The target is a DUF4878 domain-containing protein from Dinghuibacter.

Target sequence: MRKYTYLLLALVAGLWSACHAPYAKPSDPTEAGRDFINATLKADYAIADGYILQDTLNQSTYRRYKQQYTSLPDAEKDSYAKASLVIYSVDKPSDSTAVIDFSNTYKNERSRVFLVRKGGEWWVDFAKMFTDTTSAK

Starting minibinder sequence: LRVLRRMRELMARFLKNPESVSYEEMREAADEIARVPKESFTSKEQFFIRFFLIPVKEAEEAQ

Backbone model:
Amino acid sequence: MRKYTYLLLALVAGLWSACHAPYAKPSDPTEAGRDFINATLKADYAIADGYILQDTLNQSTYRRYKQQYTSLPDAEKDSYAKASLVIYSVDKPSDSTAVIDFSNTYKNERSRVFLVRKGGEWWVDFAKMFTDTTSAK
Amino acid sequence: LRVLRRMRELMARFLKNPESVSYEEMREAADEIARVPKESFTSKEQFFIRFFLIPVKEAEEAQ
Repeated sequence: MRKYTYLLLALVAGLWSACHAPYAKPSDPTEAGRDFINATLKADYAIADGYILQDTLNQSTYRRYKQQYTSLPDAEKDSYAKASLVIYSVDKPSDSTAVIDFSNTYKNERSRVFLVRKGGEWWVDFAKMFTDTTSAK
Repeated sequence: LRVLRRMRELMARFLKNPESVSYEEMREAADEIARVPKESFTSKEQFFIRFFLIPVKEAEEAQ
């Protein structure tokens, strides 16, 4: 067995790890929200999961969302993955909160994502997307 | 209407504890609300329907 064959395989494995550098959450809430929404459109749960605020309600609501989304036909999932994010506004009520009003080019229906800063990171209050009553009143 | 009341009760259960509502309950709700005009629902209810009920219906119809 040639030493260079094992070294080459080790190099390729190392390259693969380096090419998959760990995702780093942005310090800017607008970019964090953009990254989260895009990750959900593409079913990139390695990224999207890391944004969900770590209380029981947020985690269980998000798990049900993922369950429902993965049940969609492949054609529907492909359509979401090809969609572009459309941001209508970003509101920053405080240094630790942000609200992004958005839609996507596949489903032209407006939604809001709520972000909170905790422990130096931006988190999504996913459950609040469904309980907030501040729209169009 | 009775359909609106039932959907709202299901939604309240779901939002307090998503695990308290089965897939079959979601499917039945999706079927029931299919005949109701979208305008009968609040924005919050329409958001819940889009995210949790419509996908169940679409998954069933694709089979």

Every structure and outcome described here is a computed prediction, not a measurement.

The first design applies Pro18Ile to the starting binder, our initial working design. Pro18 lies in a loop, resting against the target's Leu57, Ser60 and Thr61 while its backbone hydrogen-bonds to Arg64. The variant is predicted to be a far weaker binder and is set aside. It cannot be placed reliably on the target, so its contacts are unknown. Proline's rigid ring may hold the loop in a shape that isoleucine cannot maintain.

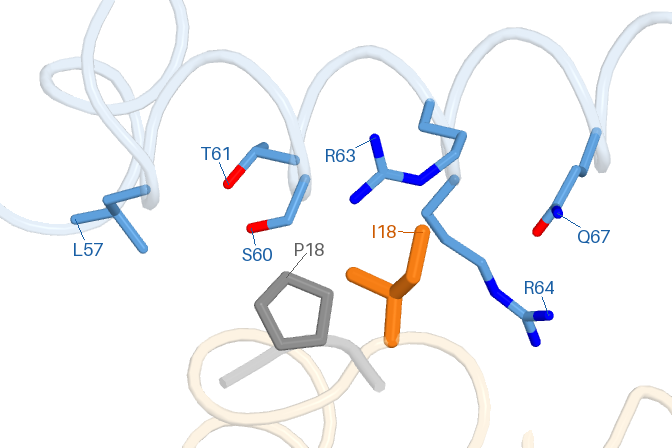
Pro18Ile, with the old side chain in gray, the new one in orange, and target residues including Leu57, Ser60, Thr61 and Arg64 in blue. Dashes in these pictures mark polar contacts in a single prediction; the text follows the consensus of the predictions, so the two can differ.

Val21Trp alters the same loop, at another residue whose backbone hydrogen-bonds to the target's Arg64. The prediction is a much poorer binder than the working design. No dependable bound structure emerges; perhaps the bulky indole cannot fit without displacing that backbone.

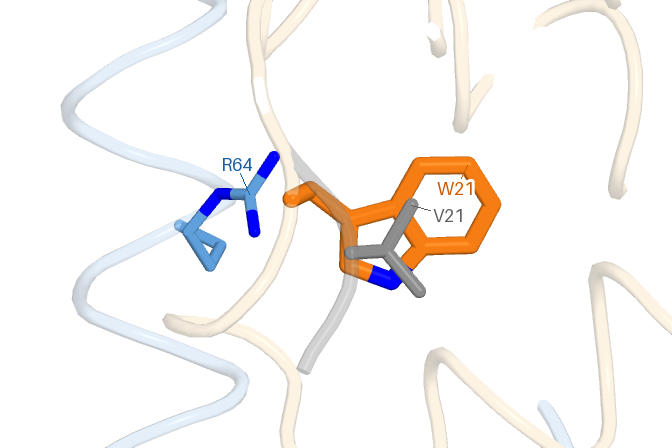
Val21Trp, overlaid on the working design's pose, beside the target's Arg64.

The next design is Phe14Met/Met26Val/Val56Asn/Ala59Lys. Phe14, in helix 1, lies against the target's Arg64. Met26 in helix 2 grazes the target's Arg64 and Gln68, while in helix 3 Val56 brushes its Gln68 and Ala59 its Ser71 and Pro73. For predicted binding, the combination is very harmful. The binder's position becomes uncertain, and although losing the aromatic ring beside Arg64 may contribute, no single mutation can be blamed.

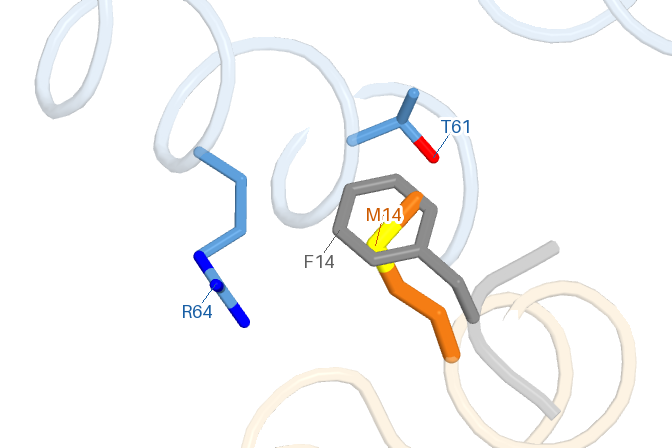
Phe14Met, overlaid on the working design's pose, near the target's Thr61 and Arg64.

Ala59Gln is built from the working design, changing only the small residue at the edge of the target's Ser71 and Pro73. It is predicted to be the weaker binder. There is no reliable complex to inspect, but the result suggests that a long polar side chain is hard to accommodate here.

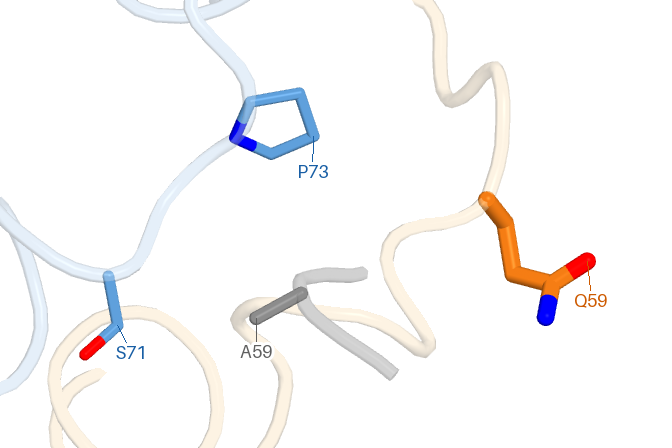
Ala59Gln, overlaid on the working design's pose, near the target's Ser71 and Pro73.

Ser43Ala removes a hydroxyl at the start of helix 3, where the serine only skims the target's Ser135. Binding is expected to be about on par with the working design, which keeps its serine. Ala43 makes no lasting contact, and elsewhere the binder's Glu58 settles against the target's Leu72. The hydroxyl appears to contribute little.

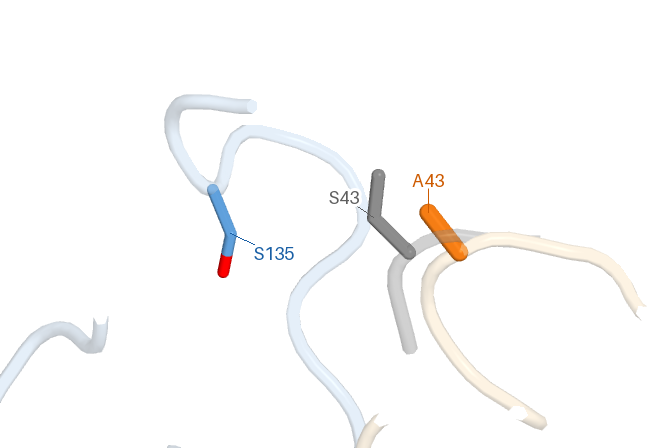
Ser43Ala, shown with the target's Ser135.

Leu15Ser/Glu19Lys/Phe52Arg/Pro55Ile ranges across the interface. Leu15 in helix 1 contacts the target's Phe130 and Thr131, and Glu19 in the loop forms a salt bridge with its Arg63. In helix 3, Phe52 sits among the target's Arg64, Tyr65 and Phe130, and Pro55 meets its Gln68 and Leu72. The computed effect on binding is severely damaging, and no trustworthy arrangement remains. Plausible causes, inseparable here, include lost hydrophobic packing and new positive charges near the target's arginines.

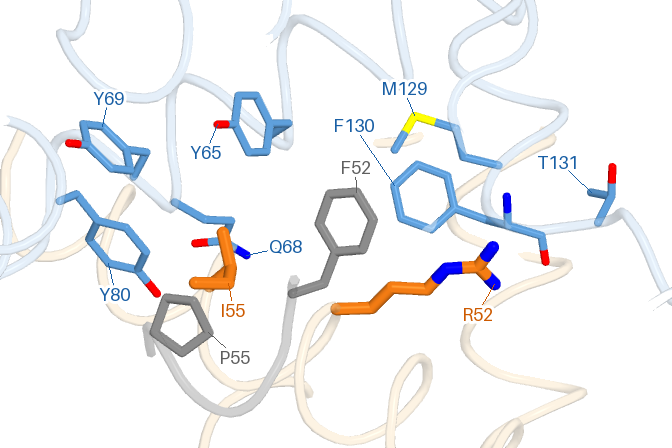
Phe52Arg/Pro55Ile, overlaid on the working design's pose, with target residues including Tyr65, Gln68 and Phe130.

Phe14Tyr/Val56Tyr/Glu58Ala/Ala59Leu is also built from the working design. It adds a hydroxyl to the ring beside the target's Arg64 and enlarges the residues bordering its Gln68, Ser71 and Pro73. It also removes Glu58, which pairs with the target's Lys107 but lies near its like-charged Glu76. The variant is predicted to bind far more weakly. With no credible complex, crowding by the larger side chains is only a possibility, and the effect of Glu58Ala itself stays hidden.

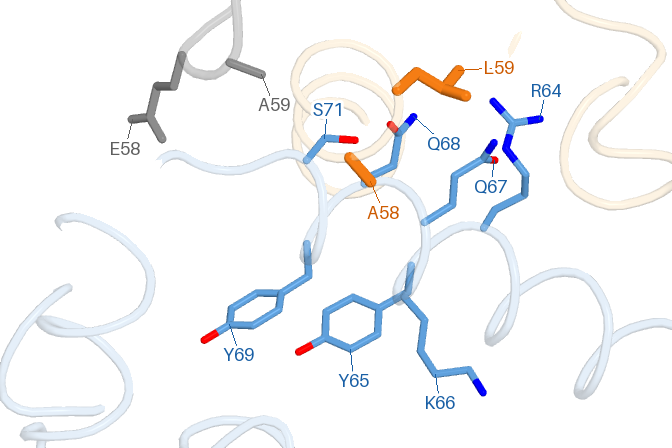
Glu58Ala/Ala59Leu, overlaid on the working design's pose, with target residues including Gln68, Tyr69 and Ser71.

In Val3Ile/Phe14Tyr/Glu19Gly/Glu60Lys, the original Val3 and Glu60 have no persistent target contact, whereas Phe14 and Glu19 engage the target's Arg64 and Arg63, respectively. This is expected to be a much poorer binder than the working design. Its placement is unresolved. Glycine cannot form the salt bridge and may loosen the loop, but the other mutations could also be responsible.

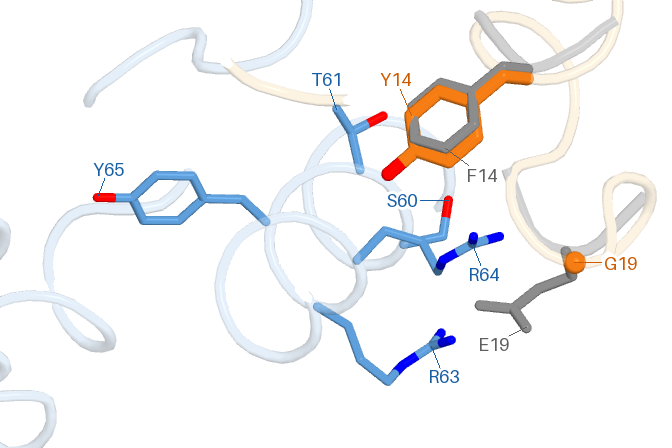
Phe14Tyr/Glu19Gly, overlaid on the working design's pose, with target residues including Thr61, Arg63 and Arg64.

Glu58Leu changes only the helix 3 glutamate that lies near the target's Glu76 and pairs with its Lys107. For predicted binding, the mutation is highly beneficial, and this becomes the working design. Leu58 nestles against the target's Leu72. The Lys107 salt bridge is gone, as is one between the binder's Lys38 and the target's Glu109. Hydrophobic contact and relief of charge repulsion probably outweigh those losses.

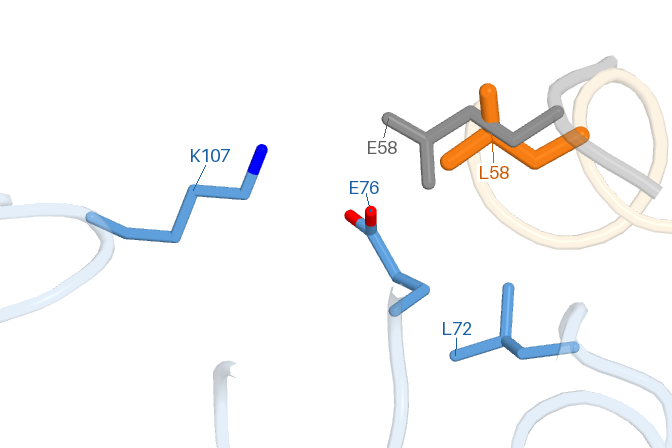
Glu58Leu among the target's Leu72, Glu76 and Lys107.

Ala59Val is built from this new working design, in which Ala59 rests on the target's Ser71. The variant is modelled as the weaker binder and is dropped. Yet Val59 reaches both Ser71 and Leu72, the backbone of the binder's Phe52 gains a hydrogen bond to the target's Gln68, and its Pro55 meets the target's Tyr69. These added contacts do not explain the decline, though the result agrees with Ala59Gln in suggesting a preference for a small residue.

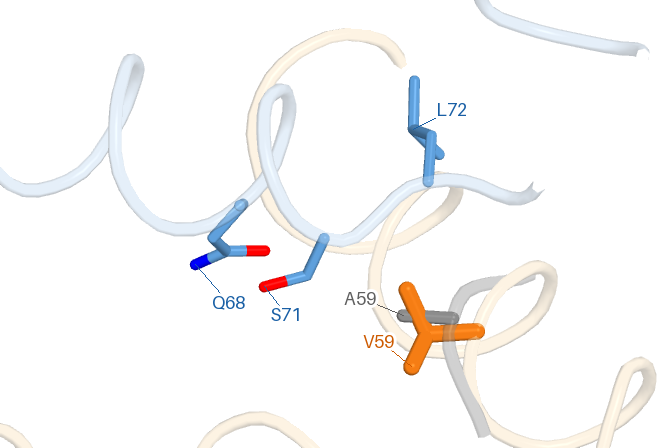
Ala59Val beside the target's Gln68, Ser71 and Leu72.

Met11Arg/Tyr23Asn/Ser43Asp/Lys57Val spans all three helices. Tyr23 grazes the target's Arg64, and the others have no consistent contact. The prediction is a better binder, so all four mutations join Leu58 in the working design. Arg11 forms a salt bridge with the target's Asp132 and a hydrogen bond to its Phe130 backbone. Asn23 hydrogen-bonds to the target's Arg64, Asp43 brushes its Arg112, and Val57 stays out of contact. Elsewhere, the binder's Met26 now leans on Arg64, Lys44 bonds to the target's Thr131 backbone, and the Phe52 backbone bonds to the target's Gln68. Complementary polar pairings plausibly underlie the gain, but the credit belongs to the set.

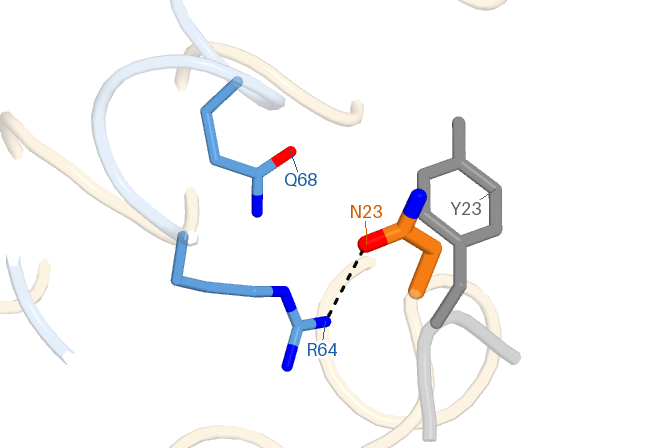
Tyr23Asn near the target's Arg64 and Gln68.

Phe47Glu puts an acid in place of a helix 3 ring that lies against the target's Ser111 and Phe130. For predicted binding, the change is essentially inconsequential, and it is not kept. Glu47 hydrogen-bonds to Ser111 and still touches Phe130. The binder's Met26 loses its packing with the target's Arg64, and Lys44 loses its packing with Phe130 and its bond to the target's Thr131 backbone. The new hydrogen bond may offset these losses.

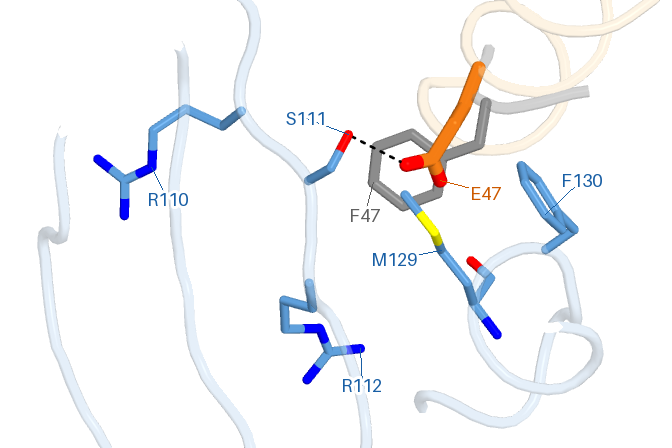
Phe47Glu with target residues including Ser111, Arg112 and Phe130.

Phe47Arg, built from the same working design, puts the opposite charge in place of that ring beside Ser111 and Phe130. It is predicted to be neither appreciably stronger nor weaker, so Phe47 stays. Arg47 lies along the target's Ser111 and hydrogen-bonds to its Met129 backbone, while the binder's Met26 and Lys44 suffer the same losses as before. This site seems to accept either aromatic packing or a long side chain that hydrogen-bonds.

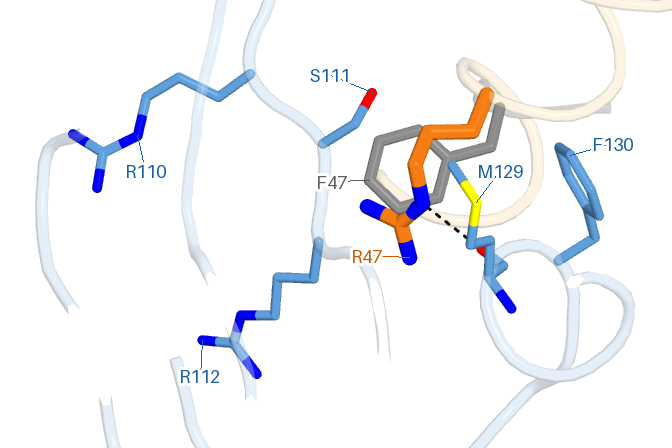
Phe47Arg with target residues including Ser111, Met129 and Phe130.

Leu15Tyr exchanges the helix 1 leucine that touches the target's Phe130 and Thr131. A much poorer binder than the working design is predicted. Tyr15 retains contact with Thr131 but loses Phe130, suggesting that the longer, flat side chain cannot reproduce leucine's close fit against that ring.

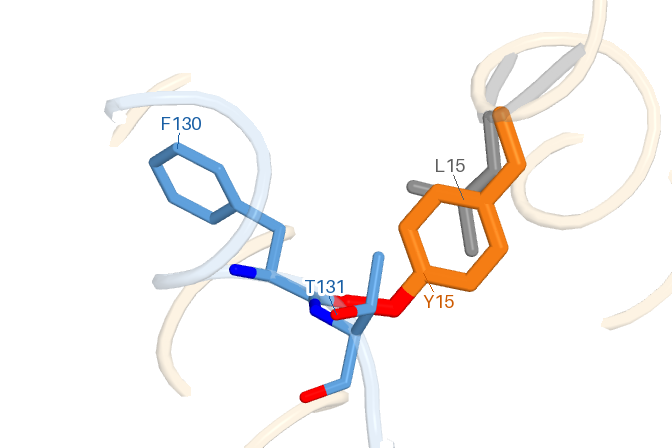
Leu15Tyr beside the target's Phe130 and Thr131.

Glu19Asp/Phe47Met/Phe52Leu/Pro55Asp shortens the acid paired with the target's Arg63, replaces two rings adjoining its Phe130, and puts a charge where proline meets its Gln68. The set is very harmful to predicted binding, and no reliable complex is obtained. Because position 47 tolerates other residues, suspicion falls more on the remaining mutations, including removal of the Phe52 ring from the target's Arg64 and Tyr65.

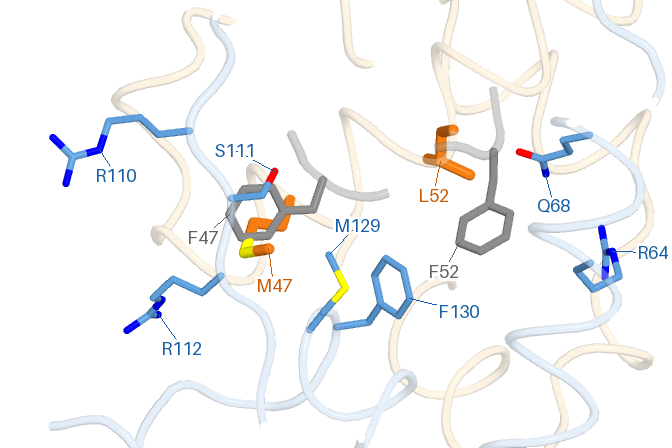
Phe47Met/Phe52Leu with target residues including Arg64, Gln68, Ser111 and Phe130.

Asn23Ile/Met26Trp/Phe47Gln/Phe52Gln is built next. In the working design, Asn23, Met26 and Phe52 all engage the target's Arg64, and both phenylalanines touch its Phe130. The variant is computed to be by far the weaker binder. Its position on the target is uncertain, but isoleucine cannot supply asparagine's side-chain hydrogen bond, and the combined changes may disrupt the packing around Arg64.

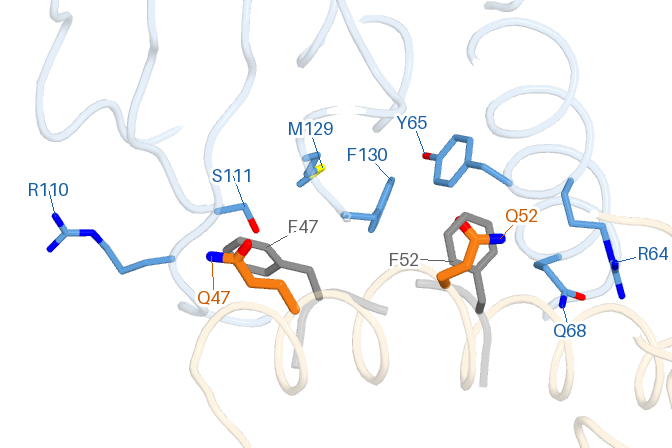
Phe47Gln/Phe52Gln, overlaid on the working design's pose, with target residues including Arg64, Tyr65 and Phe130.

Val21Asp/Asn23Asp/Lys44Gln/Phe52Trp also alters partners of the target's Arg64, namely Val21, Asn23 and Phe52. Lys44 lies against the target's Phe130 and Thr131 and hydrogen-bonds to the backbone of its Met129 and Thr131. Binding is expected to be much poorer than in the working design, and no convincing bound arrangement is found. Acids near an arginine might seem attractive, but they may disturb the loop, or tryptophan may be too large; the causes cannot be separated.

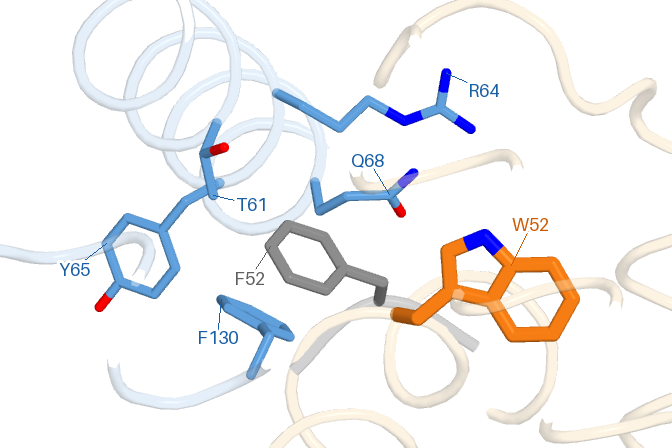
Phe52Trp with target residues including Arg64, Tyr65 and Phe130.

Lys44Ala alone trims that helix 3 lysine to a methyl group where it meets the target's Met129, Phe130 and Thr131. For predicted binding, this is beneficial, and the working design adopts it. Ala44 gives up the hydrogen bonds but fits against the target's Phe130, Thr131 and Asp132. The binder's Thr42 now hydrogen-bonds to Asp132, and its Asp43 and Phe47 press against the target's Arg112. The smaller side chain probably lets this end of the helix sit closer.

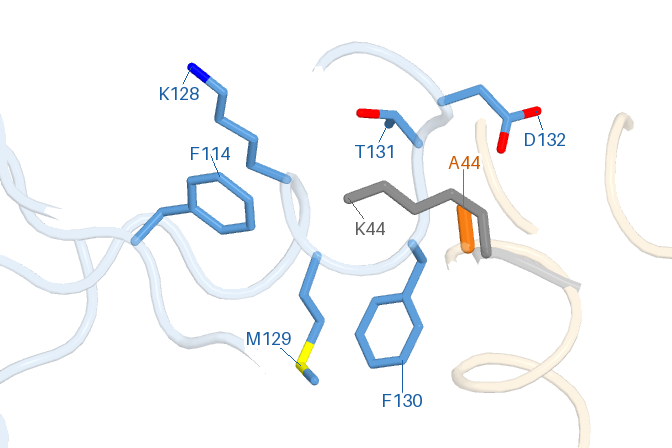
Lys44Ala with target residues including Met129, Phe130, Thr131 and Asp132.

Phe51Tyr, built from the updated working design, adds a hydroxyl to a helix 3 ring lodged among the target's Tyr65, Met129 and Phe130. Its predicted binding is about the same, and Phe51 is retained. Tyr51 preserves the packing and hydrogen-bonds to the target's Ser111, but the binder's Arg50 loses its own bond to that serine. One hydrogen bond apparently just replaces another.

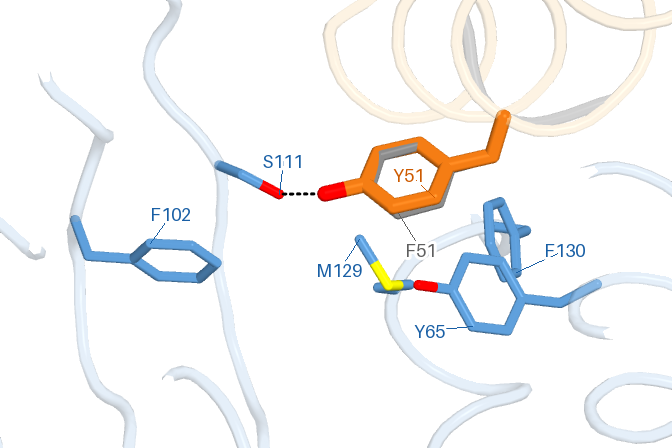
Phe51Tyr with target residues including Tyr65, Ser111, Met129 and Phe130.

The best design overall carries Met11Arg/Tyr23Asn/Ser43Asp/Lys44Ala/Lys57Val/Glu58Leu. It is predicted to bind far better than the starting binder, and its interface is modelled with confidence.

Final sequence: LRVLRRMRELRARFLKNPESVSNEEMREAADEIARVPKESFTDAEQFFIRFFLIPVVLAEEAQ

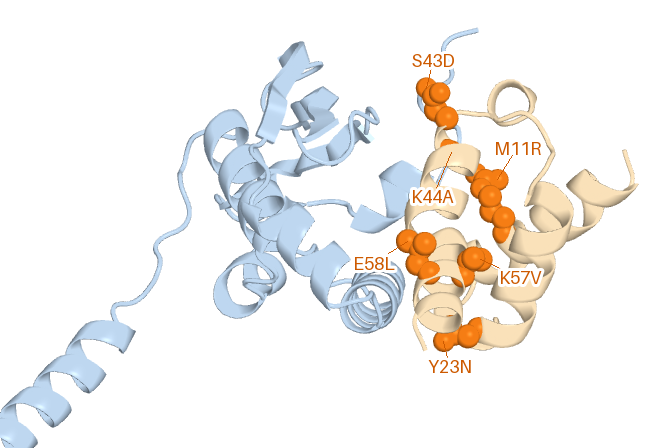
The final complex, with the target in pale blue, the binder in pale orange, and side chains that differ from the start as orange spheres.

The predictions favor a binder that covers the target's Tyr65 and Phe130 with a hydrophobic cluster of Leu15, Phe51 and Phe52. Position 51 also accepts tyrosine, and nearby position 47 tolerates glutamate or arginine. The binder's Phe14, Asn23, Met26 and the loop backbone at Pro18 and Val21 surround the target's Arg64. Complementary charges lie around this core: the binder's Arg11, Glu19, Asp43 and Arg50 pair with the target's Asp132, Arg63, Arg112 and Glu109, respectively. The clearest individual preferences are for hydrophobic leucine at binder position 58, facing the target's Leu72, and small alanines at 44 and 59.

The predictions argue against an acid at binder position 58, near the target's Glu76, against larger residues at 15, 21 and 59, and against exchanging Pro18 for isoleucine. Phe14, Glu19, Phe52 and Pro55 are also best left in place, although that evidence comes only from combined mutations.